The target is a ribbon-helix-helix protein of the CopG family from Cyanophyceae.

Target sequence: MTTTAEETVRFTVDLPLSLHQQFSALAERQGISKAEFFRLMIEKPQLGAIAQPAPLRRPTKRFTVDLPLALHEAFSIQMIRQHQKKAVWVRGAIAQLLKDMKDDAVMP

Starting minibinder sequence: SEVERIIELLRFLGPYERPLIRLVRKNEDELDAADMREIMEIAREARGADPREKRRYAVEIHLEIQSFLRRRARQ

Computed backbone of the complex, before any changes:
Amino acid sequence: MTTTAEETVRFTVDLPLSLHQQFSALAERQGISKAEFFRLMIEKPQLGAIAQPAPLRRPTKRFTVDLPLALHEAFSIQMIRQHQKKAVWVRGAIAQLLKDMKDDAVMP
Amino acid sequence: SEVERIIELLRFLGPYERPLIRLVRKNEDELDAADMREIMEIAREARGADPREKRRYAVEIHLEIQSFLRRRARQ
């Protein structure tokens, strides 16, 4: 077999630089990658269902992740059902994640 | 009790279990039986996991608990 288990689709979003930096730091503290964190967040979109939209403020930095095709499709459908733009939801969800995990972060 | 069962399962996530145990005890009155079953299900999957996978499970459980609490707060 010359292919891995899943087809993937590249997903990209611009984040405020401070949000990007904080997300990177959180992932490092937790010992998992930003990509894995993000996949967890969208596998169960209820995890960010109350995320507040955050305005996009400059400067920004691009966050890119490869998603399994089925996961990307499920996420797209959920955003349509909730009448949300993916980028807006993602920025709010990451902001909520940082708030939630700052107070009760997993500690080695 | 169900809370004590969850705490016992969370021990399999060591050394990452203490913040989760604290979160469960702090919020036990706000987590219903279905929430607790979801937490236990994920914790059981972690039983044989290697250390990297245990970190991932601990993060997943933390996110689930926060999500349950947010939904309860919105009622």

The structures and binding outcomes described here are all computed, not measured.

The first variant combines P15S and E64P. Binder Pro15 sits in a loop with no lasting hold on the target, while Glu64, in helix 4, lies against target Lys44 and Leu47 and forms a salt bridge with the lysine. The pair is predicted to weaken binding greatly, and no reliable complex emerges. Proline probably disrupts the helix, though the mutations are not tested separately.

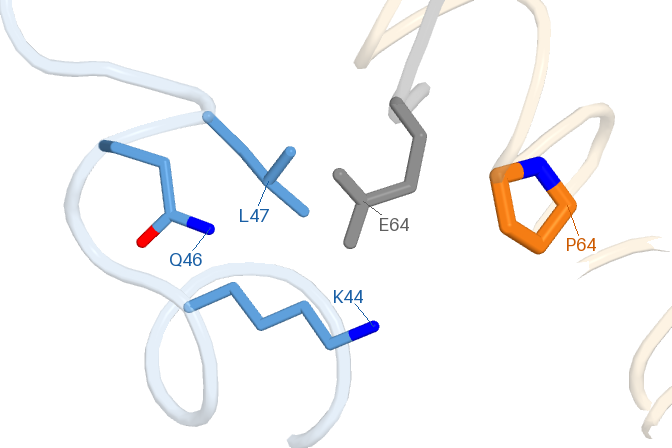
E64P on the earlier design's pose near target Lys44, Gln46 and Leu47, with the old side chain gray, the new one orange and target residues blue. Dashes in these pictures mark polar contacts in a single prediction; only those that persist from model to model count as bonds in the text.

Again from the starting design, E64P is paired with R56M. Arg56, also in helix 4, rests on target Leu40 and forms salt bridges with Glu36 and Glu43. Computed binding goes down sharply, leaving the binder's placement uncertain. Methionine cannot pair with those acids, but the proline could explain the loss by itself.

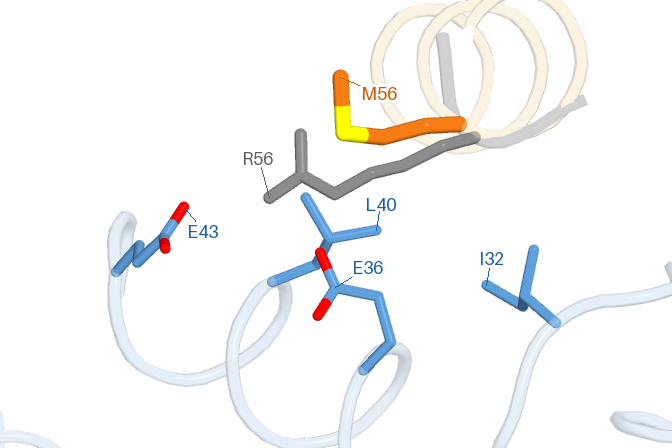
R56M on the earlier design's pose, with target Ile32, Glu36, Leu40 and Glu43.

E60M changes a helix 4 glutamate that touches target Leu40 and pairs with Lys44. This variant is predicted to bind much more weakly and has no dependable pose. Methionine could in principle cover the leucine, so the missing negative charge is a plausible cause.

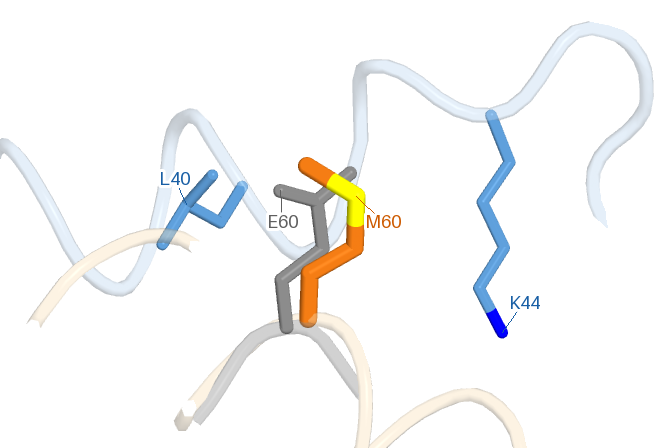
E60M with target Leu40 and Lys44.

Next come L63D and R70V, both in helix 4. Leu63 nestles against target Leu47 and Leu97, and Arg70 lies on Gln96 and pairs with Asp100. The variant comes out far behind in the prediction, without a convincing complex. Burying aspartate among leucines is the likelier problem, since it must shed water without gaining a partner, although valine may contribute.

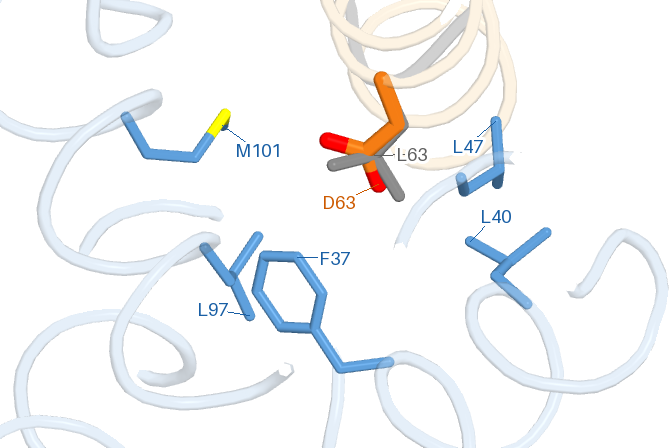
L63D on the earlier design's pose, with target Phe37, Leu40, Leu47, Leu97 and Met101.

L23I and S67A alter residues at the margin of contact: Leu23 in helix 2 grazes target Asp104, and Ser67 in helix 4 grazes Gln46 and Leu47. Together they are predicted to strengthen binding, and both are carried into the new best design so far. Ile23 only brushes target Val106, but Ala67 settles against Leu47, and binder Glu64 and Arg70 gain hydrogen bonds to Gln46. Alanine favors helices and suits a nonpolar neighbor, which may explain the gain, though its share is not isolated.

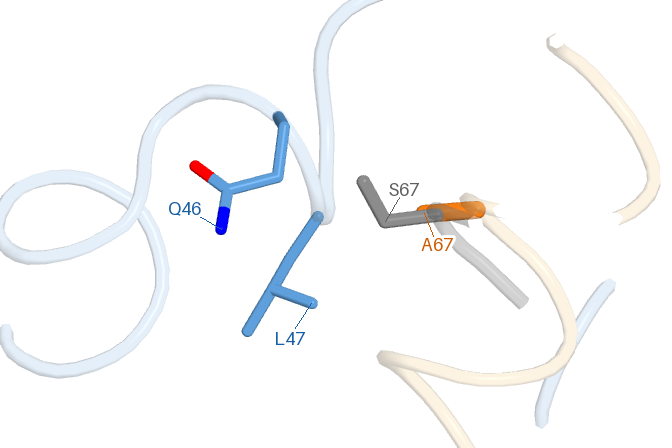
S67A with target Gln46 and Leu47.

On this new background, E60K reverses the charge of the glutamate that contacts target Leu40 and Lys44. Computed binding goes down. Lys60 keeps the Leu40 contact and finds a salt bridge to target Glu43, but loses the one to Lys44. As with methionine, the result suggests that an acid suits this position better.

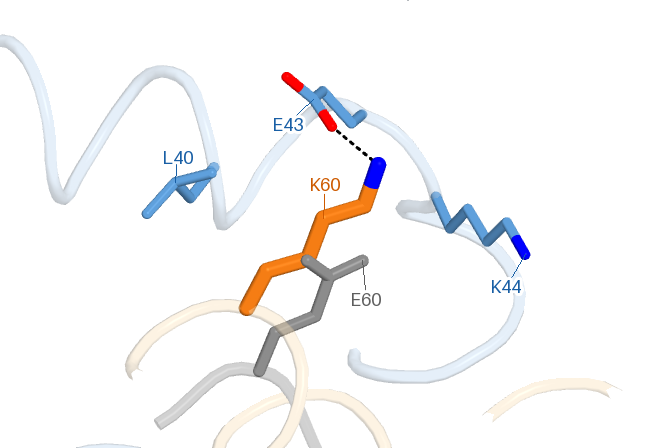
E60K with target Leu40, Glu43 and Lys44.

L20M replaces a helix 2 leucine that leans on target Val106. The mutation is predicted to diminish binding. Met20 touches the same valine, so the local contacts do not explain the loss. Farther away, binder Leu63 loses touch with target Leu47, hinting at a shifted fit.

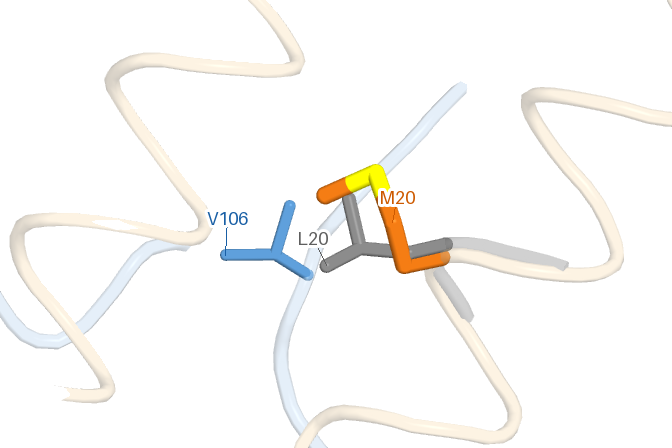
L20M beside target Val106, with the old binder laid onto the new pose.

R70A removes an arginine that now hydrogen-bonds to the backbone of target Gln46 and Leu47, besides contacting Gln96 and pairing with Asp100. Predicted binding is essentially unchanged, and the mutation is not kept. Ala70 hardly reaches target Gln46 and Ile50. The arginine's polar bonds may only repay the cost of leaving water, or a new salt bridge from binder Lys26 to target Asp104 may compensate.

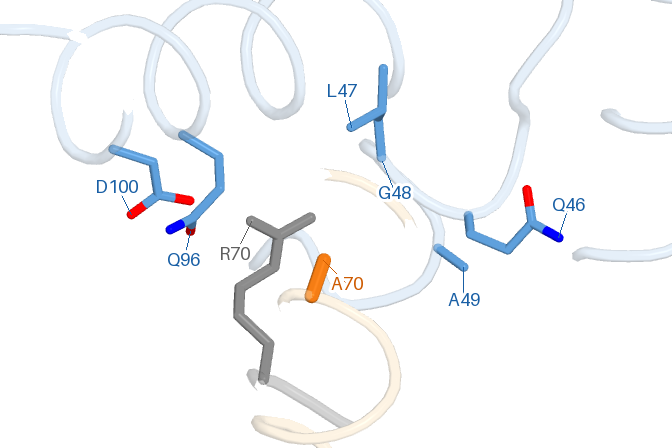
R70A with target Gln46, Leu47, Gly48, Ala49, Gln96 and Asp100.

The next variant carries A58E and Q66R in helix 4, where Ala58 skims target Val106 and Gln66 rests on Asp100. It comes out behind in the prediction. Glu58 makes no persistent contact, while Arg66 stays on Asp100 and adds a salt bridge to target Asp104. Binder Tyr16 and Val59 lose contact with target Val106 and Met101, respectively, so the added ion pair may come at the expense of nonpolar packing. Either mutation could be responsible.

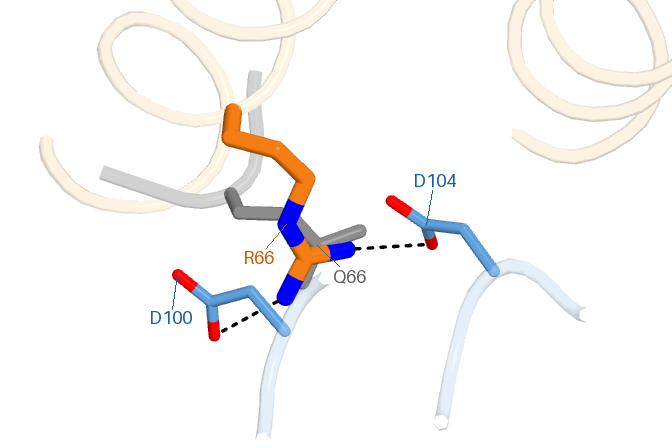
Q66R with target Asp100 and Asp104.

P15I and L20Q change residues facing the target's C-terminal tail, with Pro15 now against Pro108 and Leu20 against Val106. The combination is predicted to weaken binding severely, and no trustworthy pose results. Glutamine is a poor partner for valine, and losing proline may loosen the binder's loop, but the effects cannot be separated.

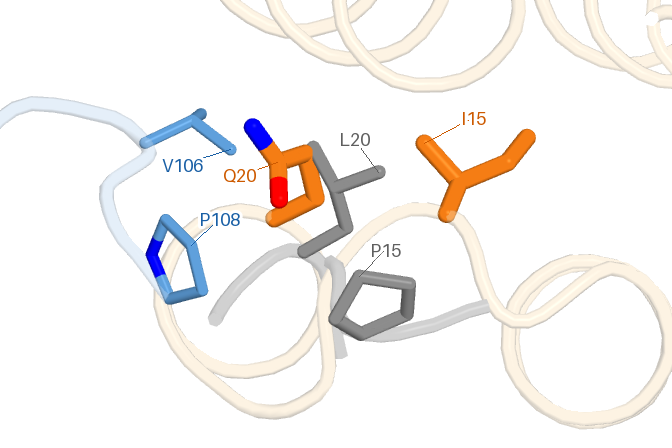
L20Q and P15I on the earlier design's pose, with target Val106 and Pro108.

R70Y returns to the arginine that reaches target Gln46, Leu47, Gln96 and Asp100. It is predicted to boost binding greatly and joins the best design so far. Tyr70 lies against target Leu47, Ile50, Gln96 and Asp100, and hydrogen-bonds to the aspartate. Its ring probably covers nonpolar surface that neither arginine nor alanine uses well, while its hydroxyl can satisfy the acid. In helix 2, binder Arg22 and Lys26 also gain salt bridges to target Asp104.

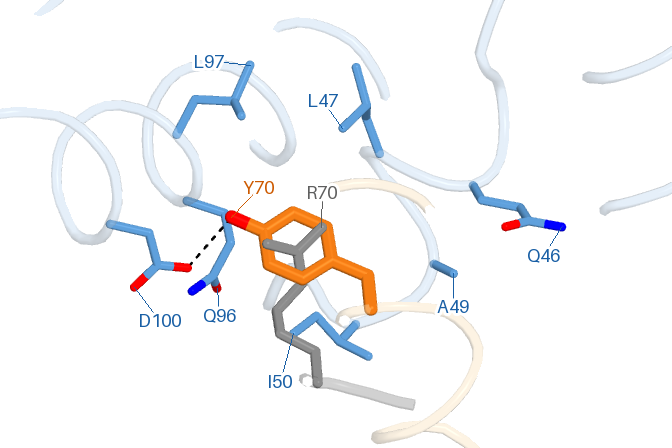
R70Y with target Gln46, Leu47, Ala49, Ile50, Gln96, Leu97 and Asp100.

R22K and R56L are then made together. Arg22 pairs with target Asp104, and Arg56 pairs with Glu36 while touching Leu40. Computed binding falls steeply, and the complex cannot be modelled with confidence. Lysine preserves a positive charge whereas leucine does not, which casts more suspicion on position 56 without settling the matter.

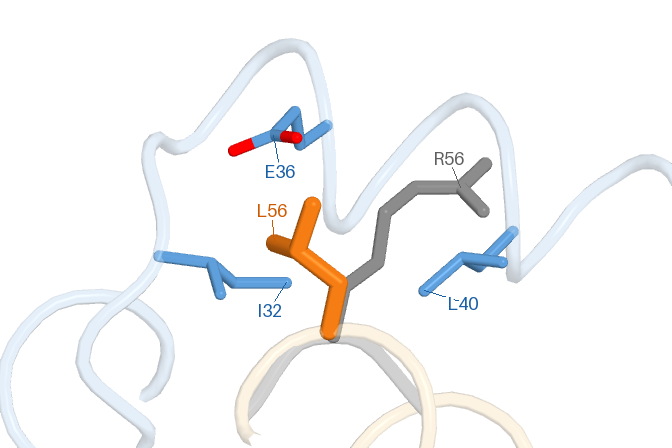
R56L on the earlier design's pose, with target Ile32, Glu36 and Leu40.

R56V changes the same arginine, this time alongside A67T at the alanine that sits on target Leu47. This variant is predicted to bind far more weakly. Val56 touches target Glu36 and Leu40 without a salt bridge, and Thr67 contacts Lys44, Gln46 and Leu47. Both side chains branch close to the backbone, which helices tolerate poorly. Every nonpolar replacement of Arg56 so far accompanies a large predicted loss, suggesting that its charge matters, but each comes with a second mutation.

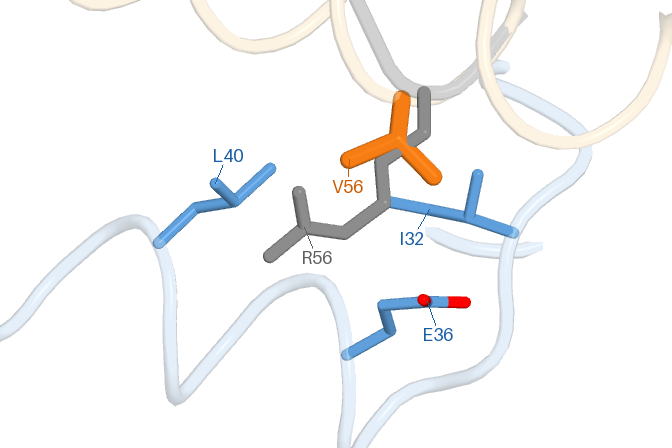
R56V with target Ile32, Glu36 and Leu40.

H62K and Q66L lie a turn apart in helix 4. His62 contacts target Met101, Asp104 and Val106 and hydrogen-bonds to the Asp104 backbone, while Gln66 now rests on Leu97 and Met101. The variant comes out far ahead in the prediction and becomes the best design so far. Lys62 hydrogen-bonds to target Gln30, pairs with Asp104 and lies along Met101 and Met107. Leu66 meets target Asp100, Met101, Met107 and Pro108. The tail appears to rearrange, as binder Ile23 and Lys26 engage Met107 while Pro19 and Leu20 release Val106. A nonpolar seat for the tail, with a charge beside it, plausibly explains the gain, which belongs to the pair.

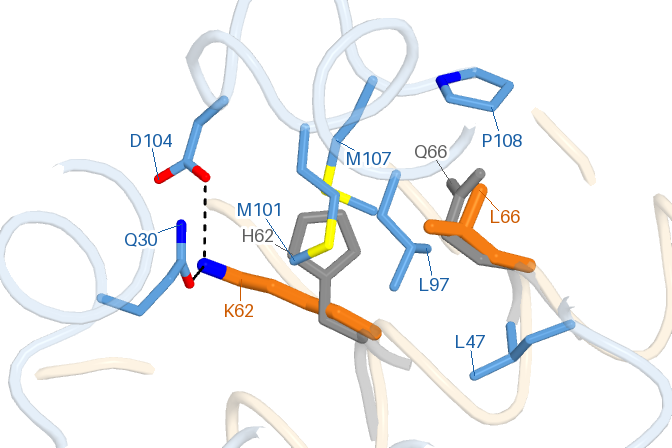
H62K and Q66L with target Gln30, Leu47, Leu97, Met101, Asp104, Met107 and Pro108.

E64T shortens the glutamate that lies against target Lys44 and pairs with it. Computed binding holds about level, so glutamate stays. Thr64 hydrogen-bonds to the lysine, and binder Glu38 picks up a salt bridge to it. The charge at position 64 thus seems replaceable, consistent with the proline variants suffering from a damaged helix.

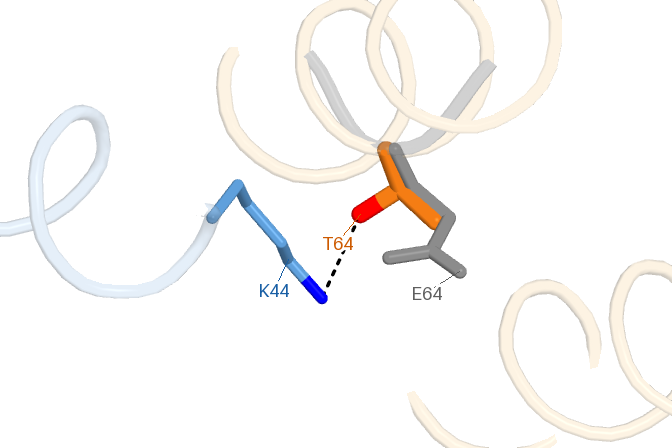
E64T with target Lys44.

F12Y and P19K follow. Phe12, in helix 1, has no regular contact with the target, and Pro19, in helix 2, sits against target Asp104. The pair is predicted to diminish binding substantially. Tyr12 remains out of contact and Lys19 only brushes target Asp103, while binder Ile23 and Lys26 lose their hold on Met107 and Pro108. Proline may help shape the tail's seat, though an effect of tyrosine on the binder's fold is also possible.

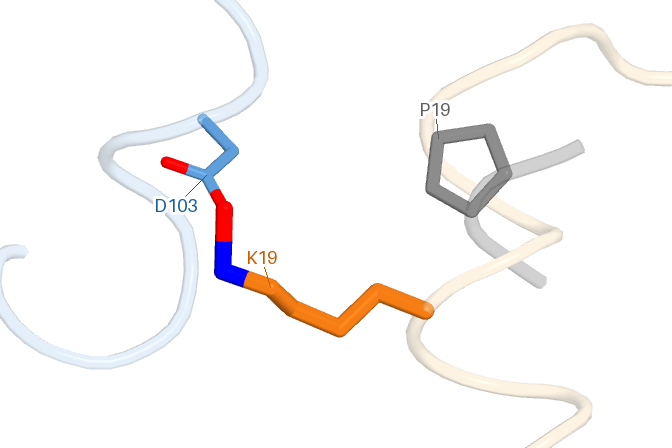
P19K beside target Asp103, with the old binder laid onto the new pose.

N27F is combined with Y70R. Asn27, in helix 2, hydrogen-bonds to the backbone of target Pro108, and Tyr70 spans Leu47, Ile50, Gln96 and Asp100. Computed binding goes down. Phe27 cannot supply that hydrogen bond and merely grazes target Val106 and Met107, while Arg70 retains only Gln96. The loss agrees with the earlier advantage of tyrosine, although N27F may add to it.

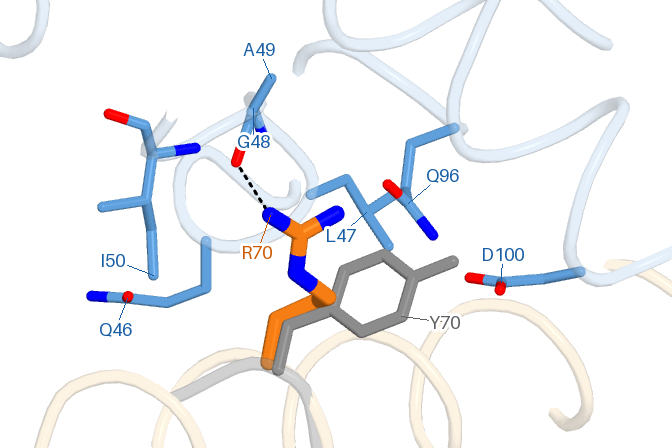
Y70R with target Gln46, Leu47, Gly48, Ala49, Ile50, Gln96 and Asp100.

The best design overall carries L23I, H62K, Q66L, S67A and R70Y. It has a confidently modelled interface and is predicted to bind much more tightly than the starting design.

Final sequence: SEVERIIELLRFLGPYERPLIRIVRKNEDELDAADMREIMEIAREARGADPREKRRYAVEIKLEILAFLYRRARQ

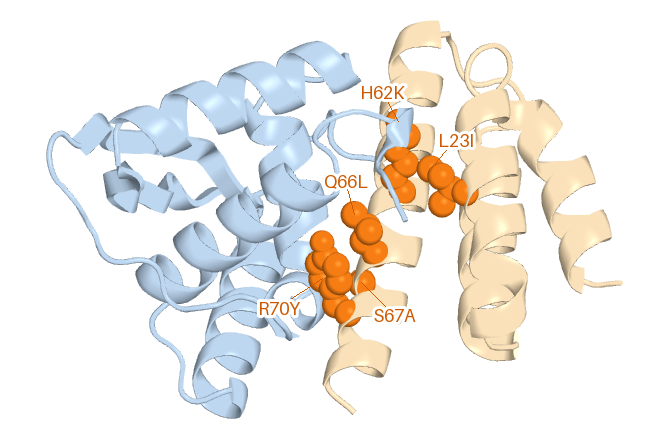
The whole final complex, with the target pale blue, the binder pale orange and side chains that differ from the start as orange spheres.

For this target, the predictions favor a helix with a nonpolar center. Binder Val59 and Leu63 cover the surface formed by target Phe37, Leu40, Leu47, Leu97 and Met101, with a small alanine at 67 beside Leu47. The clearest single gain is tyrosine at 70, which joins packing against target Leu47 and Ile50 to a hydrogen bond with Asp100. Lysine at 62 with leucine at 66 engages the target's Asp104 and the nonpolar end of its tail, supported from helix 2 by Pro19, Ile23 and the hydrogen bonds of Arg22, Lys26 and Asn27 to the target backbone.

At the edge, the predictions favor keeping Glu60, Arg56 and Leu20, though their roles are less certain: in the final model Glu60 sits near like-charged target Glu43, binder Arg52 pairs with Glu36 in place of Arg56, and Leu20 has left the interface. Position 64 accepts either glutamate or threonine facing target Lys44. The changes to avoid, mostly judged from paired mutations, are proline within helix 4, a charge buried at 63, nonpolar residues at 56 or 60, and replacing Pro19. Extra salt bridges alone are no dependable route to tighter predicted binding, and the large gains come where nonpolar packing and a well-placed polar group arrive together.